Binder variants against translation machinery-associated protein 22

The target is translation machinery-associated protein 22 from Schizosaccharomyces pombe.

Target sequence: MASQTIPKLKSVLYCDVCTLPVEYCEFEGTLKKCKEWLKSSHPDVYDKLYGEQDLSKDLENTLNVSGTKDSNAEEQPAKLTKEEKRVEREEAKRMASKVLIKTIERTKRKRVTTVQGLDAFGIETKKAAKMLANKFATGASVTKTADKKDEIVVQGDLNYDIFDFILEKFKEVPEDNIKIVEDTKSKKKQ

Starting minibinder: QKHSFFSPEFKRQLRYLFELFHLAKSRRERMMVVMRMRMLVMMAPLSRRARHFARRMVRFFKKV

Predicted complex (target, then binder):
């Protein structure tokens, strides 16, 4: 096979754990080990990639700075009305909301996929269930959880397919707000 | 997690395409490399989970 020569770029840092450039470690299953390696081997790069993220997690346990996003906002404390401050708080709460996709094995070979949290993004749950049923040619219904929240139950093992469908059809849901929960509850009652 | 989603061969091919993208001189060449990445993800023998993360990685890369 003829070699397709690529000049080696000295500015690209590859992870010794996953062998990808360090900014892509988050997409590998070894992310925890990748971060540990990067922190010990290249702490300056670790701080650039994860330093503010880790601080944000610590600050979330306390009181974080408001996510006020005005391109022409004053530098001084906000002169926003009470209504404008309420809208900003609701937007920040919405951005922190999660859409949870979980596959549950009910019995041998029978799986369903549940979807929770679309309503936090203004999506009507009944319409979403109908769209899912049509897209995947399967049964889909809305039920109530034990804590009185709506969830969509779709027949089949469709967690990754539903992830992609949400990204395509519901642009108001950011990719980072969609989480696939692996089915470990069927093996552990916690 | 302790388990890699991707084979060494898949990652070797993907790294080659990452470097081609970095070396590309035009927007058209960069888009051609992104298309080759999408074809790699489509054609490779990936598990459902691995394909999901590979698609997310290409979407992240495309935004850059």
């Amino acid at each position: 096979m003829a070699s397709q020569t690529i000049p080696k770029l000295k500015s690209v840092l590859y992870c010794d754990v996953c062998t990808l450039p360090v900014e892509y470690c988050e997409f590998e299953g070894t992310l925890k080990k990748c971060k540990e390696w990067l922190k010990s081997s290249h702490p300056d790069v670790y701080d650039k990639l994860y330093g503010e993220q880790d601080l944000s997690k610590d600050l979330e346990n306390t009181l974080n700075v408001s996510g006020t996003k005005d391109s022409n906002a004053e530098e001084q404390p906000a002169k926003l009305t009470k209504e404008e401050k309420r809208v900003e708080r609701e937007e920040a709460k919405r951005m922190a909301s999660k859409v949870l996709i979980k596959t549950i094995e009910r019995t041998k070979r029978k799986r369903v996929t549940t979807v929770q949290g679309l309503d936090a993004f203004g999506i009507e749950t009944k319409k979403a269930a109908k769209m899912l049923a049509n897209k995947f040619a399967t049964g889909a219904s809305v039920t109530k959880t034990a804590d009185k929240k709506d969830e969509i139950v779709v027949q089949g093992d469709l967690n990754y397919d539903i992830f992609d469908f949400i990204l395509e059809k519901f642009k108001e849901v950011p990719e980072d707000n969609i989480k696939i929960v692996e089915d470990t509850k069927s093996k552990k009652k916690q | 997690q302790k388990h890699s989603f991707f084979s060494p061969e898949f990652k070797r091919q993907l790294r080659y395409l990452f470097e081609l993208f970095h070396l590309a001189k035009s927007r058209r060449e960069r888009m051609m490399v992104v298309m080759r990445m999408r074809m790699l993800v489509m054609m490779a023998p990936l598990s459902r989970r691995a394909r999901h993360f590979a698609r997310r990685m290409v979407r992240f890369f495309k935004k850059v």

Every structure and outcome here reflects how a prediction model sees the interface, and none comes from an experiment.

1. Problem: How does the starting binder, our first reference, fare with His22Ala in helix 1 and Arg48Tyr and Arg59Asn in helix 3? Solution: The set is predicted to be severely damaging. In the reference, His22 touches target Leu9, Arg48 pairs with target Asp157, and Arg59 pairs with target Asp164 and Glu175. The variant cannot be placed reliably. Losing positive charges opposite these acids may be responsible, though no change is tested alone.

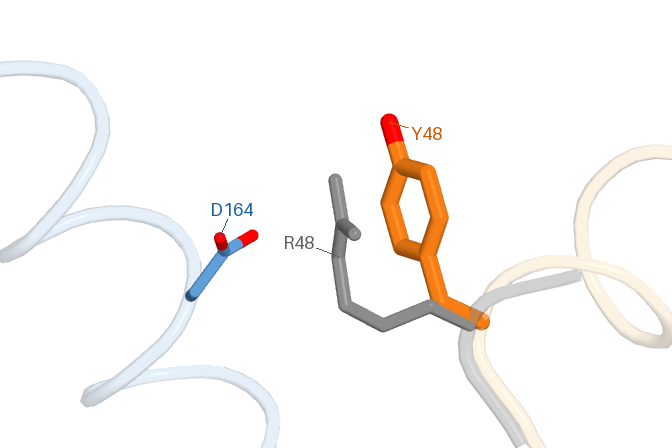
Arg48Tyr with target Asp164, showing the old side chain in gray, the new in orange and the target in blue. Here and below, any dashes link polar atoms that lie close in one sampled model; the text follows the consensus of the predictions, so the two can differ.

2. Problem: What follows from Ser4Gly in the binder's opening loop, Glu19Ile in helix 1 and Arg48Phe? Solution: These too are predicted to be severely damaging. None of the new side chains can supply the original hydrogen bonds, made to target Glu28, Tyr14 and Asn159 respectively. That may be why no dependable arrangement of the complex emerges.

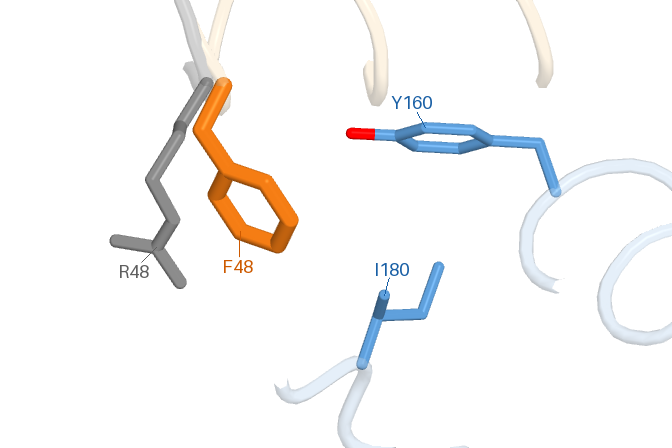
Arg48Phe with target Tyr160 and Ile180.

3. Problem: What does Lys2Asn do in the opening loop? Solution: It is predicted to be slightly advantageous and joins the reference. Both side chains only graze target Gly29 and Thr30. Removing a positive charge near target Lys32 and Lys33 may ease repulsion.

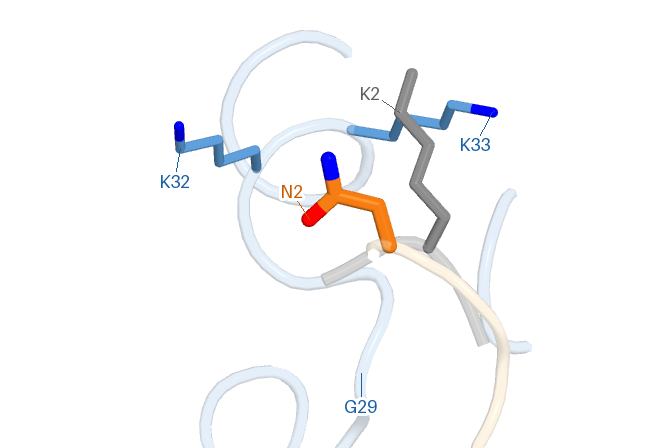
Lys2Asn with target Gly29, Lys32 and Lys33.

4. Problem: How do Leu23Val in helix 1 and His52Val and Phe61Gln in helix 3 perform? Solution: The predicted effect is severely damaging, leaving the binder's placement uncertain. Leu23 has no lasting contact in the reference, but His52 rests against target Tyr160, Phe163 and Ile180, and Phe61 against target Tyr24. Removing both rings plausibly weakens packing on these hydrophobic surfaces.

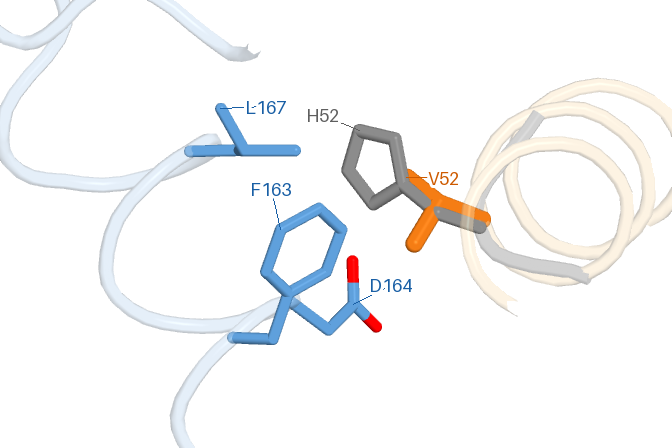
His52Val with target Phe163, Asp164 and Leu167.

5. Problem: What is the effect of Phe53Leu in helix 3? Solution: It is predicted to be damaging. Leucine still meets target Phe27, so the local contact does not explain the result. Elsewhere, binder Phe60 loses target Phe27 and binder Arg49 loses target Tyr160, suggesting that the helix sits differently.

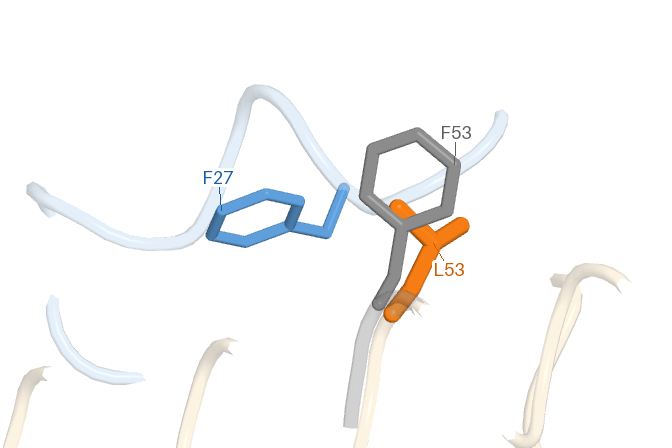
Phe53Leu with target Phe27.

6. Problem: What happens with Phe5Tyr in the loop and His22Tyr? Solution: The pair is predicted to be slightly advantageous and is carried forward. Tyr5 keeps the backbone hydrogen bond to target Glu28 but leaves target Phe27. Where His22 has no stable partner in the reference, the larger Tyr22 lies along target residues Leu9 to Val12 and hydrogen bonds to the backbone of that leucine. This added reach may supply the gain.

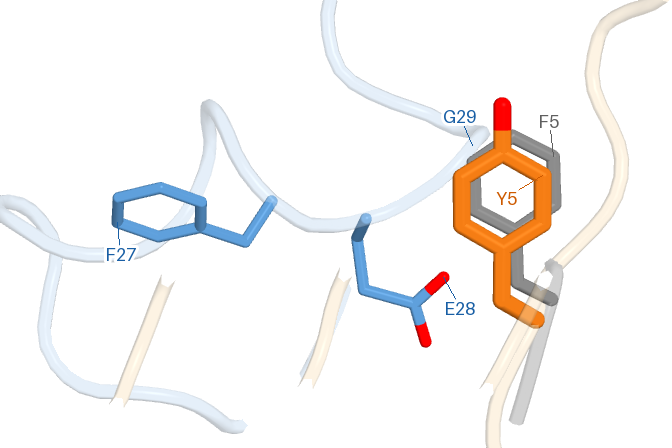
Phe5Tyr with target Phe27, Glu28 and Gly29.

7. Problem: How does the binder respond to the loop changes Gln1Tyr, His3Tyr and Ser4Lys? Solution: Together they are predicted to be severely damaging. Both tyrosines merely skim the target, as their predecessors do. Lys4 bonds to target Glu28 through its backbone, replacing the serine's side-chain bond, while binder Arg15 loses target Thr19. A rearranged loop may disturb the adjoining helix.

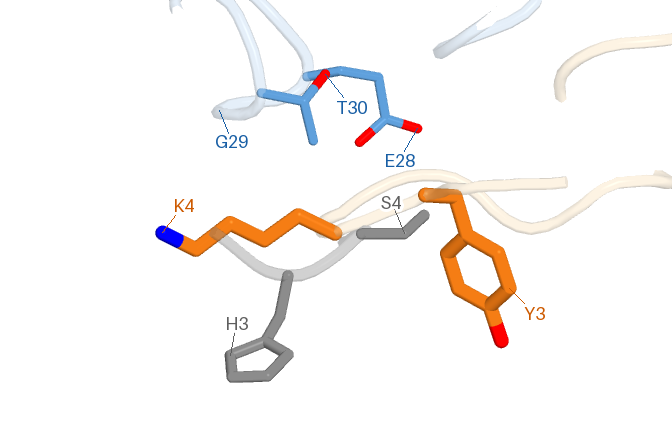
Ser4Lys and His3Tyr with target Glu28, Gly29 and Thr30.

8. Problem: What comes of Leu23Tyr, Phe53Met and Phe61Val? Solution: This variant is predicted to be slightly advantageous and becomes the reference. Met53 and Val61 preserve nonpolar contact with target Phe27 and Tyr24 respectively. Tyr23, replacing an unengaged leucine, brushes target Lys10 and Ser11, and binder Tyr22 gains a hydrogen bond to target Glu23. The credit cannot be assigned to one change.

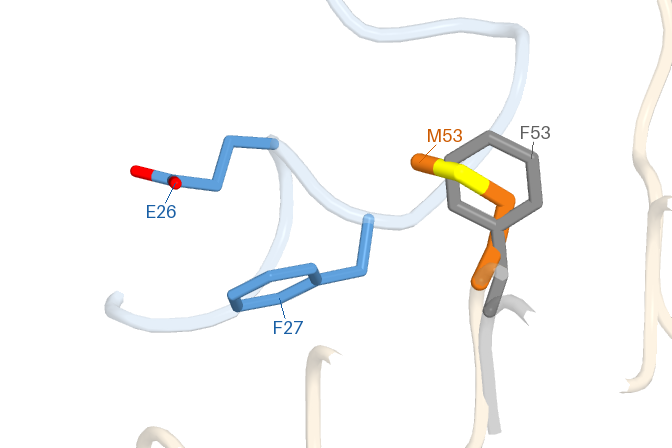
Phe53Met with target Glu26 and Phe27.

9. Problem: How does Ser4His fare with Arg55Ala and Phe60Val in helix 3? Solution: The combination is predicted to be damaging. His4 still bonds to target Glu28, and Val60 still touches target Tyr24 and Phe27. Alanine, however, forfeits the salt bridge to target Asp164, and binder Arg15 lets go of target Thr19. Either loss could contribute.

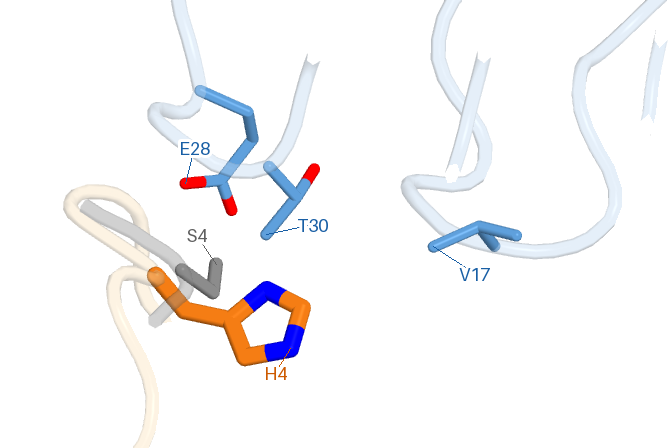
Ser4His with target Val17, Glu28 and Thr30.

10. Problem: What do Tyr5Gln and Met53Ser do? Solution: They are predicted to be tolerated, and the reference stands. Gln5 gives up contact with target Gly29 but adds hydrogen bonds to the target backbone at Phe27 and Glu28. Ser53 trades packing against target Phe27 for a bond to its backbone. Polar contacts seem to offset the lost bulk.

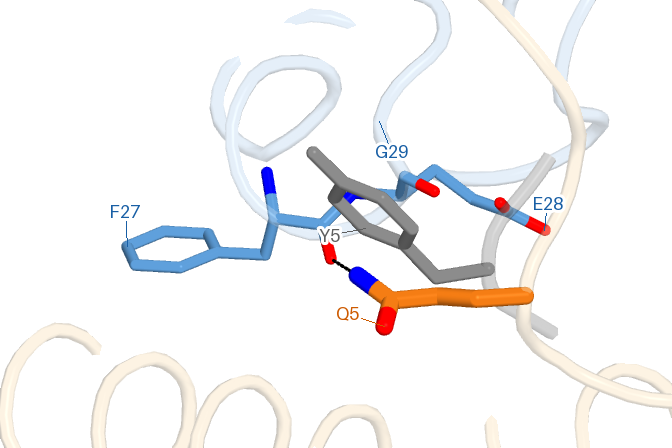
Tyr5Gln with target Phe27, Glu28 and Gly29.

11. Problem: What is the outcome of Arg48Lys with His52Tyr? Solution: A damaging effect is predicted. Tyr52 retains the histidine's partners. Lys48 pairs with target Asp161, abandoning the arginine's links to target Asp157 and Asn159. Arginine's branched, multi-donor tip may suit this site better, although the tyrosine could share the blame.

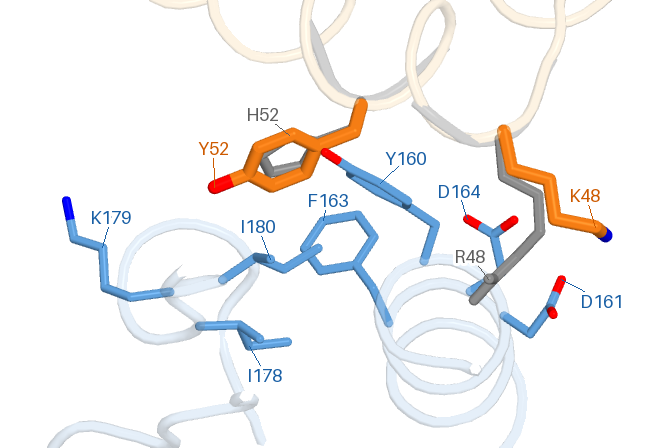
Arg48Lys and His52Tyr with target Tyr160, Asp161, Phe163 and Ile180.

12. Problem: How does Arg49Lys in helix 3 compare? Solution: Predicted to be slightly advantageous, it enters the reference. Lysine keeps both the packing against target Tyr160 and the salt bridge to target Glu182, so either long, positive side chain appears to fit. These unchanged contacts leave the small gain unexplained.

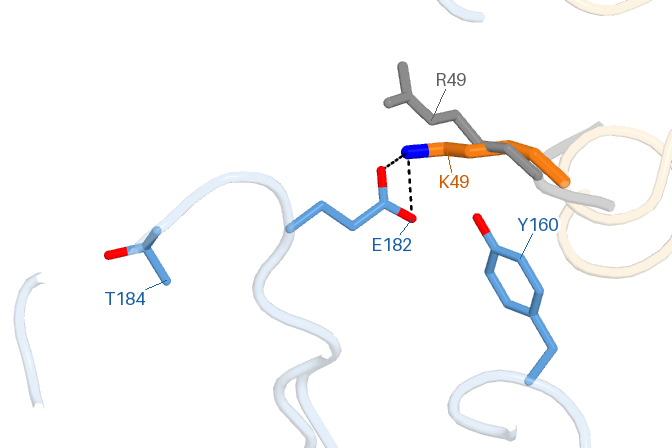
Arg49Lys with target Tyr160, Glu182 and Thr184.

13. Problem: What results from Glu19Val and Tyr22His? Solution: The pair is predicted to be tolerated but is not retained. Val19 cannot make the glutamate's hydrogen bond to target Tyr14, and His22 touches target Leu9 instead of Lys10 and Val12. That hydrogen bond appears dispensable here.

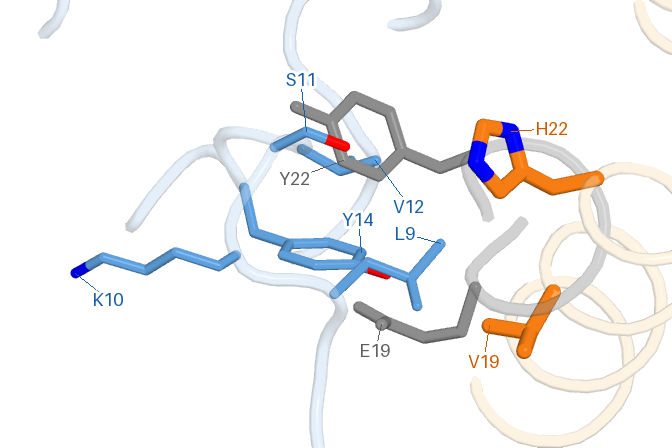
Tyr22His and Glu19Val with target Leu9, Lys10, Val12 and Tyr14.

14. Problem: How does Asn2Tyr perform alongside Phe18Tyr and Tyr22Phe in helix 1? Solution: The prediction is neutral, leaving the reference in place. Binder position 2 moves from target Thr30 to Gly29. Tyr18 keeps target Pro21 and Tyr24 while its hydroxyl reaches target Glu23, and Phe22 exchanges target Lys10 for Leu9 and Ser11. Reduced packing on target Cys18, Thr19 and Leu20 may cancel any gains.

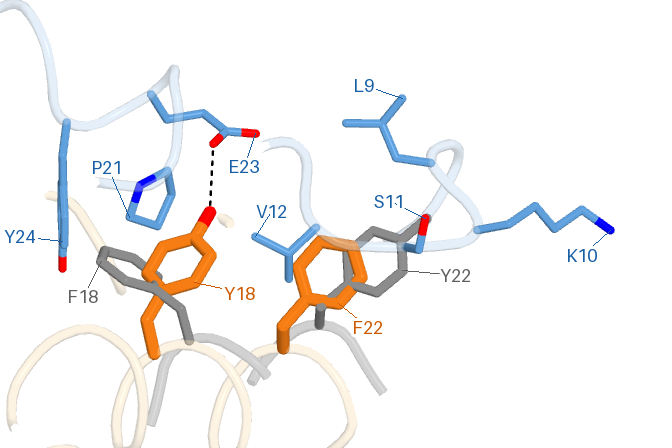
Tyr22Phe and Phe18Tyr with target Val12, Pro21, Glu23 and Tyr24.

15. Problem: What does the loop change Phe6Tyr do alone? Solution: It is predicted to be tolerated, without displacing the reference. The ring stays against target Glu28 and leaves target Leu20, while the new hydroxyl bonds to the backbone of target Phe27, apparently an even trade.

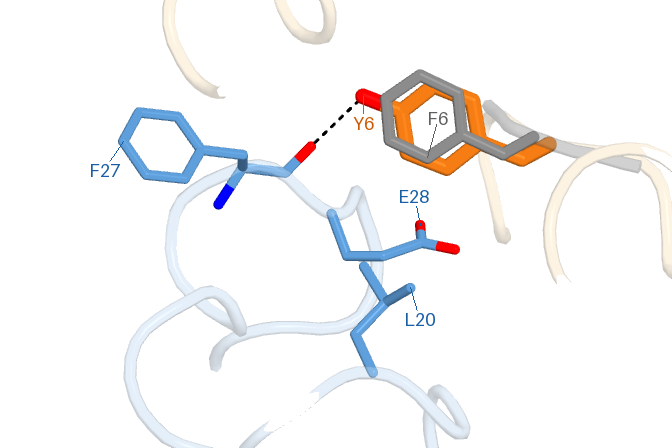
Phe6Tyr with target Leu20, Phe27 and Glu28.

16. Problem: What if Phe6Tyr accompanies Glu19Leu? Solution: This is also predicted to be tolerated, and neither change is kept. Tyr6 makes the same trade, while Leu19 only brushes target Tyr14. Again the glutamate's hydrogen bond seems to matter little.

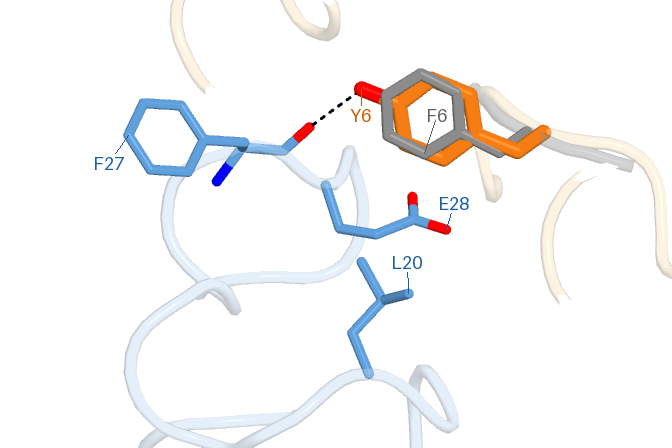
Phe6Tyr beside target Leu20, Phe27 and Glu28.

17. Problem: How do His52Phe and Phe60Lys fare? Solution: They are predicted to be tolerated, with the reference unchanged. Phe52 occupies the histidine's hydrophobic site. Lys60 still lies against target Tyr24 and Phe27, presumably through its hydrocarbon stem, and adds a salt bridge to target Glu26. Binder Arg48 meanwhile loses its bridge to target Asp157, perhaps offsetting that addition.

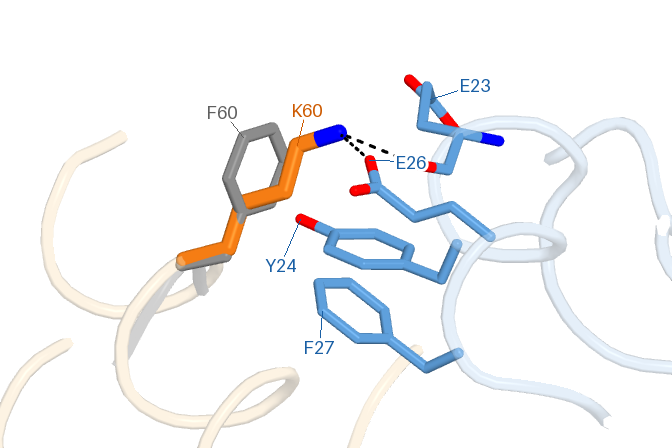
Phe60Lys with target Glu23, Tyr24, Glu26 and Phe27.

18. Problem: What about Phe6Tyr with His52Phe? Solution: The predicted effect is neutral, so the reference holds. Tyr6 again swaps target Leu20 for a bond to the target backbone, and Phe52 keeps target Tyr160, Phe163 and Ile180. This suggests that histidine serves here mainly as a flat packing surface.

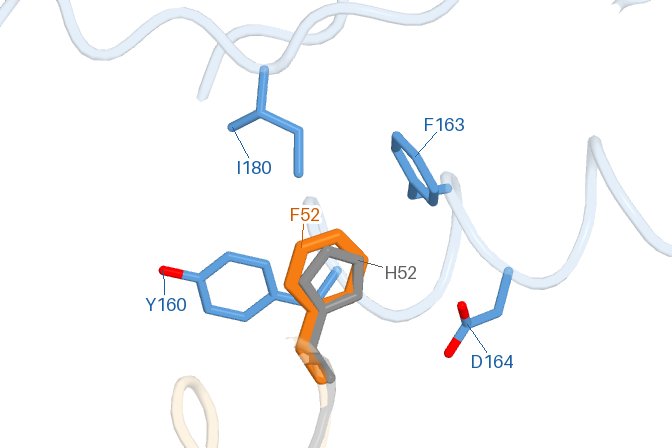
His52Phe with target Tyr160, Phe163, Asp164 and Ile180.

19. Problem: What is the effect of Phe18Glu? Solution: It is predicted to be tolerated, though not carried forward. Glutamate keeps contact with target Tyr24 and loses target Pro21. The site may be exposed enough to water to accept a charge.

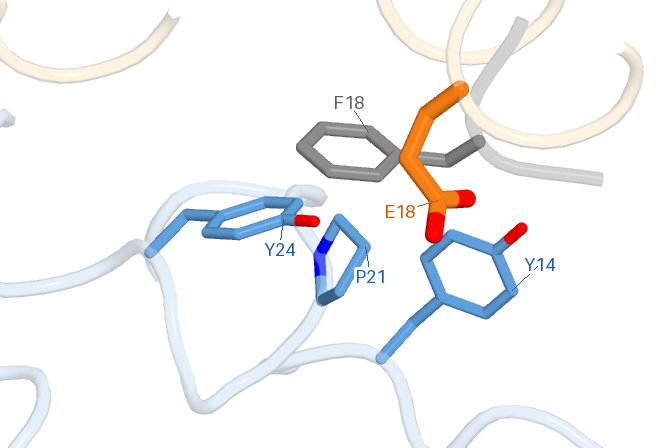
Phe18Glu with target Tyr14, Pro21 and Tyr24.

The best design overall is the reference from step 12: QNHSYFSPEFKRQLRYLFELFYYAKSRRERMMVVMRMRMLVMMAPLSRKARHMARRMVRFVKKV

It carries Lys2Asn, Phe5Tyr, His22Tyr, Leu23Tyr, Arg49Lys, Phe53Met and Phe61Val. Each accepted step is slight, yet together they are predicted to be strongly advantageous over the start, with a confidently modelled interface.

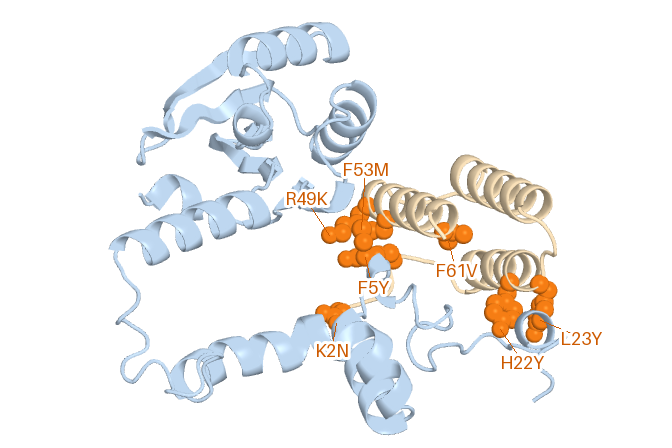
The final complex, with the target pale blue, the binder pale orange and side chains that differ from the start as orange spheres.

The predictions favor a binder whose helix 3 combines positive charge with hydrophobic packing. Binder Arg48 faces target Asp157, Asn159 and Asp161, while binder Lys49, Arg55 and Arg59 meet target Glu182, Asp164 and Glu175 respectively. Histidine or phenylalanine at binder position 52 covers target Tyr160, Phe163 and Ile180. Binder Met53, Phe60 and Val61, with the untested Arg56 and Met57, cover the patch formed by target Tyr24 and Phe27.

Elsewhere, they favor binder Ser4 and Tyr5 hydrogen bonding to target Glu28, and tyrosines at binder positions 22 and 23 near target Lys10. Binder Lys11 and Arg15, never varied, bond to target Cys18 and Thr19. Binder positions 6, 18 and 19 accept the alternatives tried.

The predictions argue against leucine at binder position 53. They also counsel caution in replacing binder Ser4 or Arg48, removing the charge at 55 or 59, or putting valine or tyrosine at 52, although that evidence comes only from combined changes.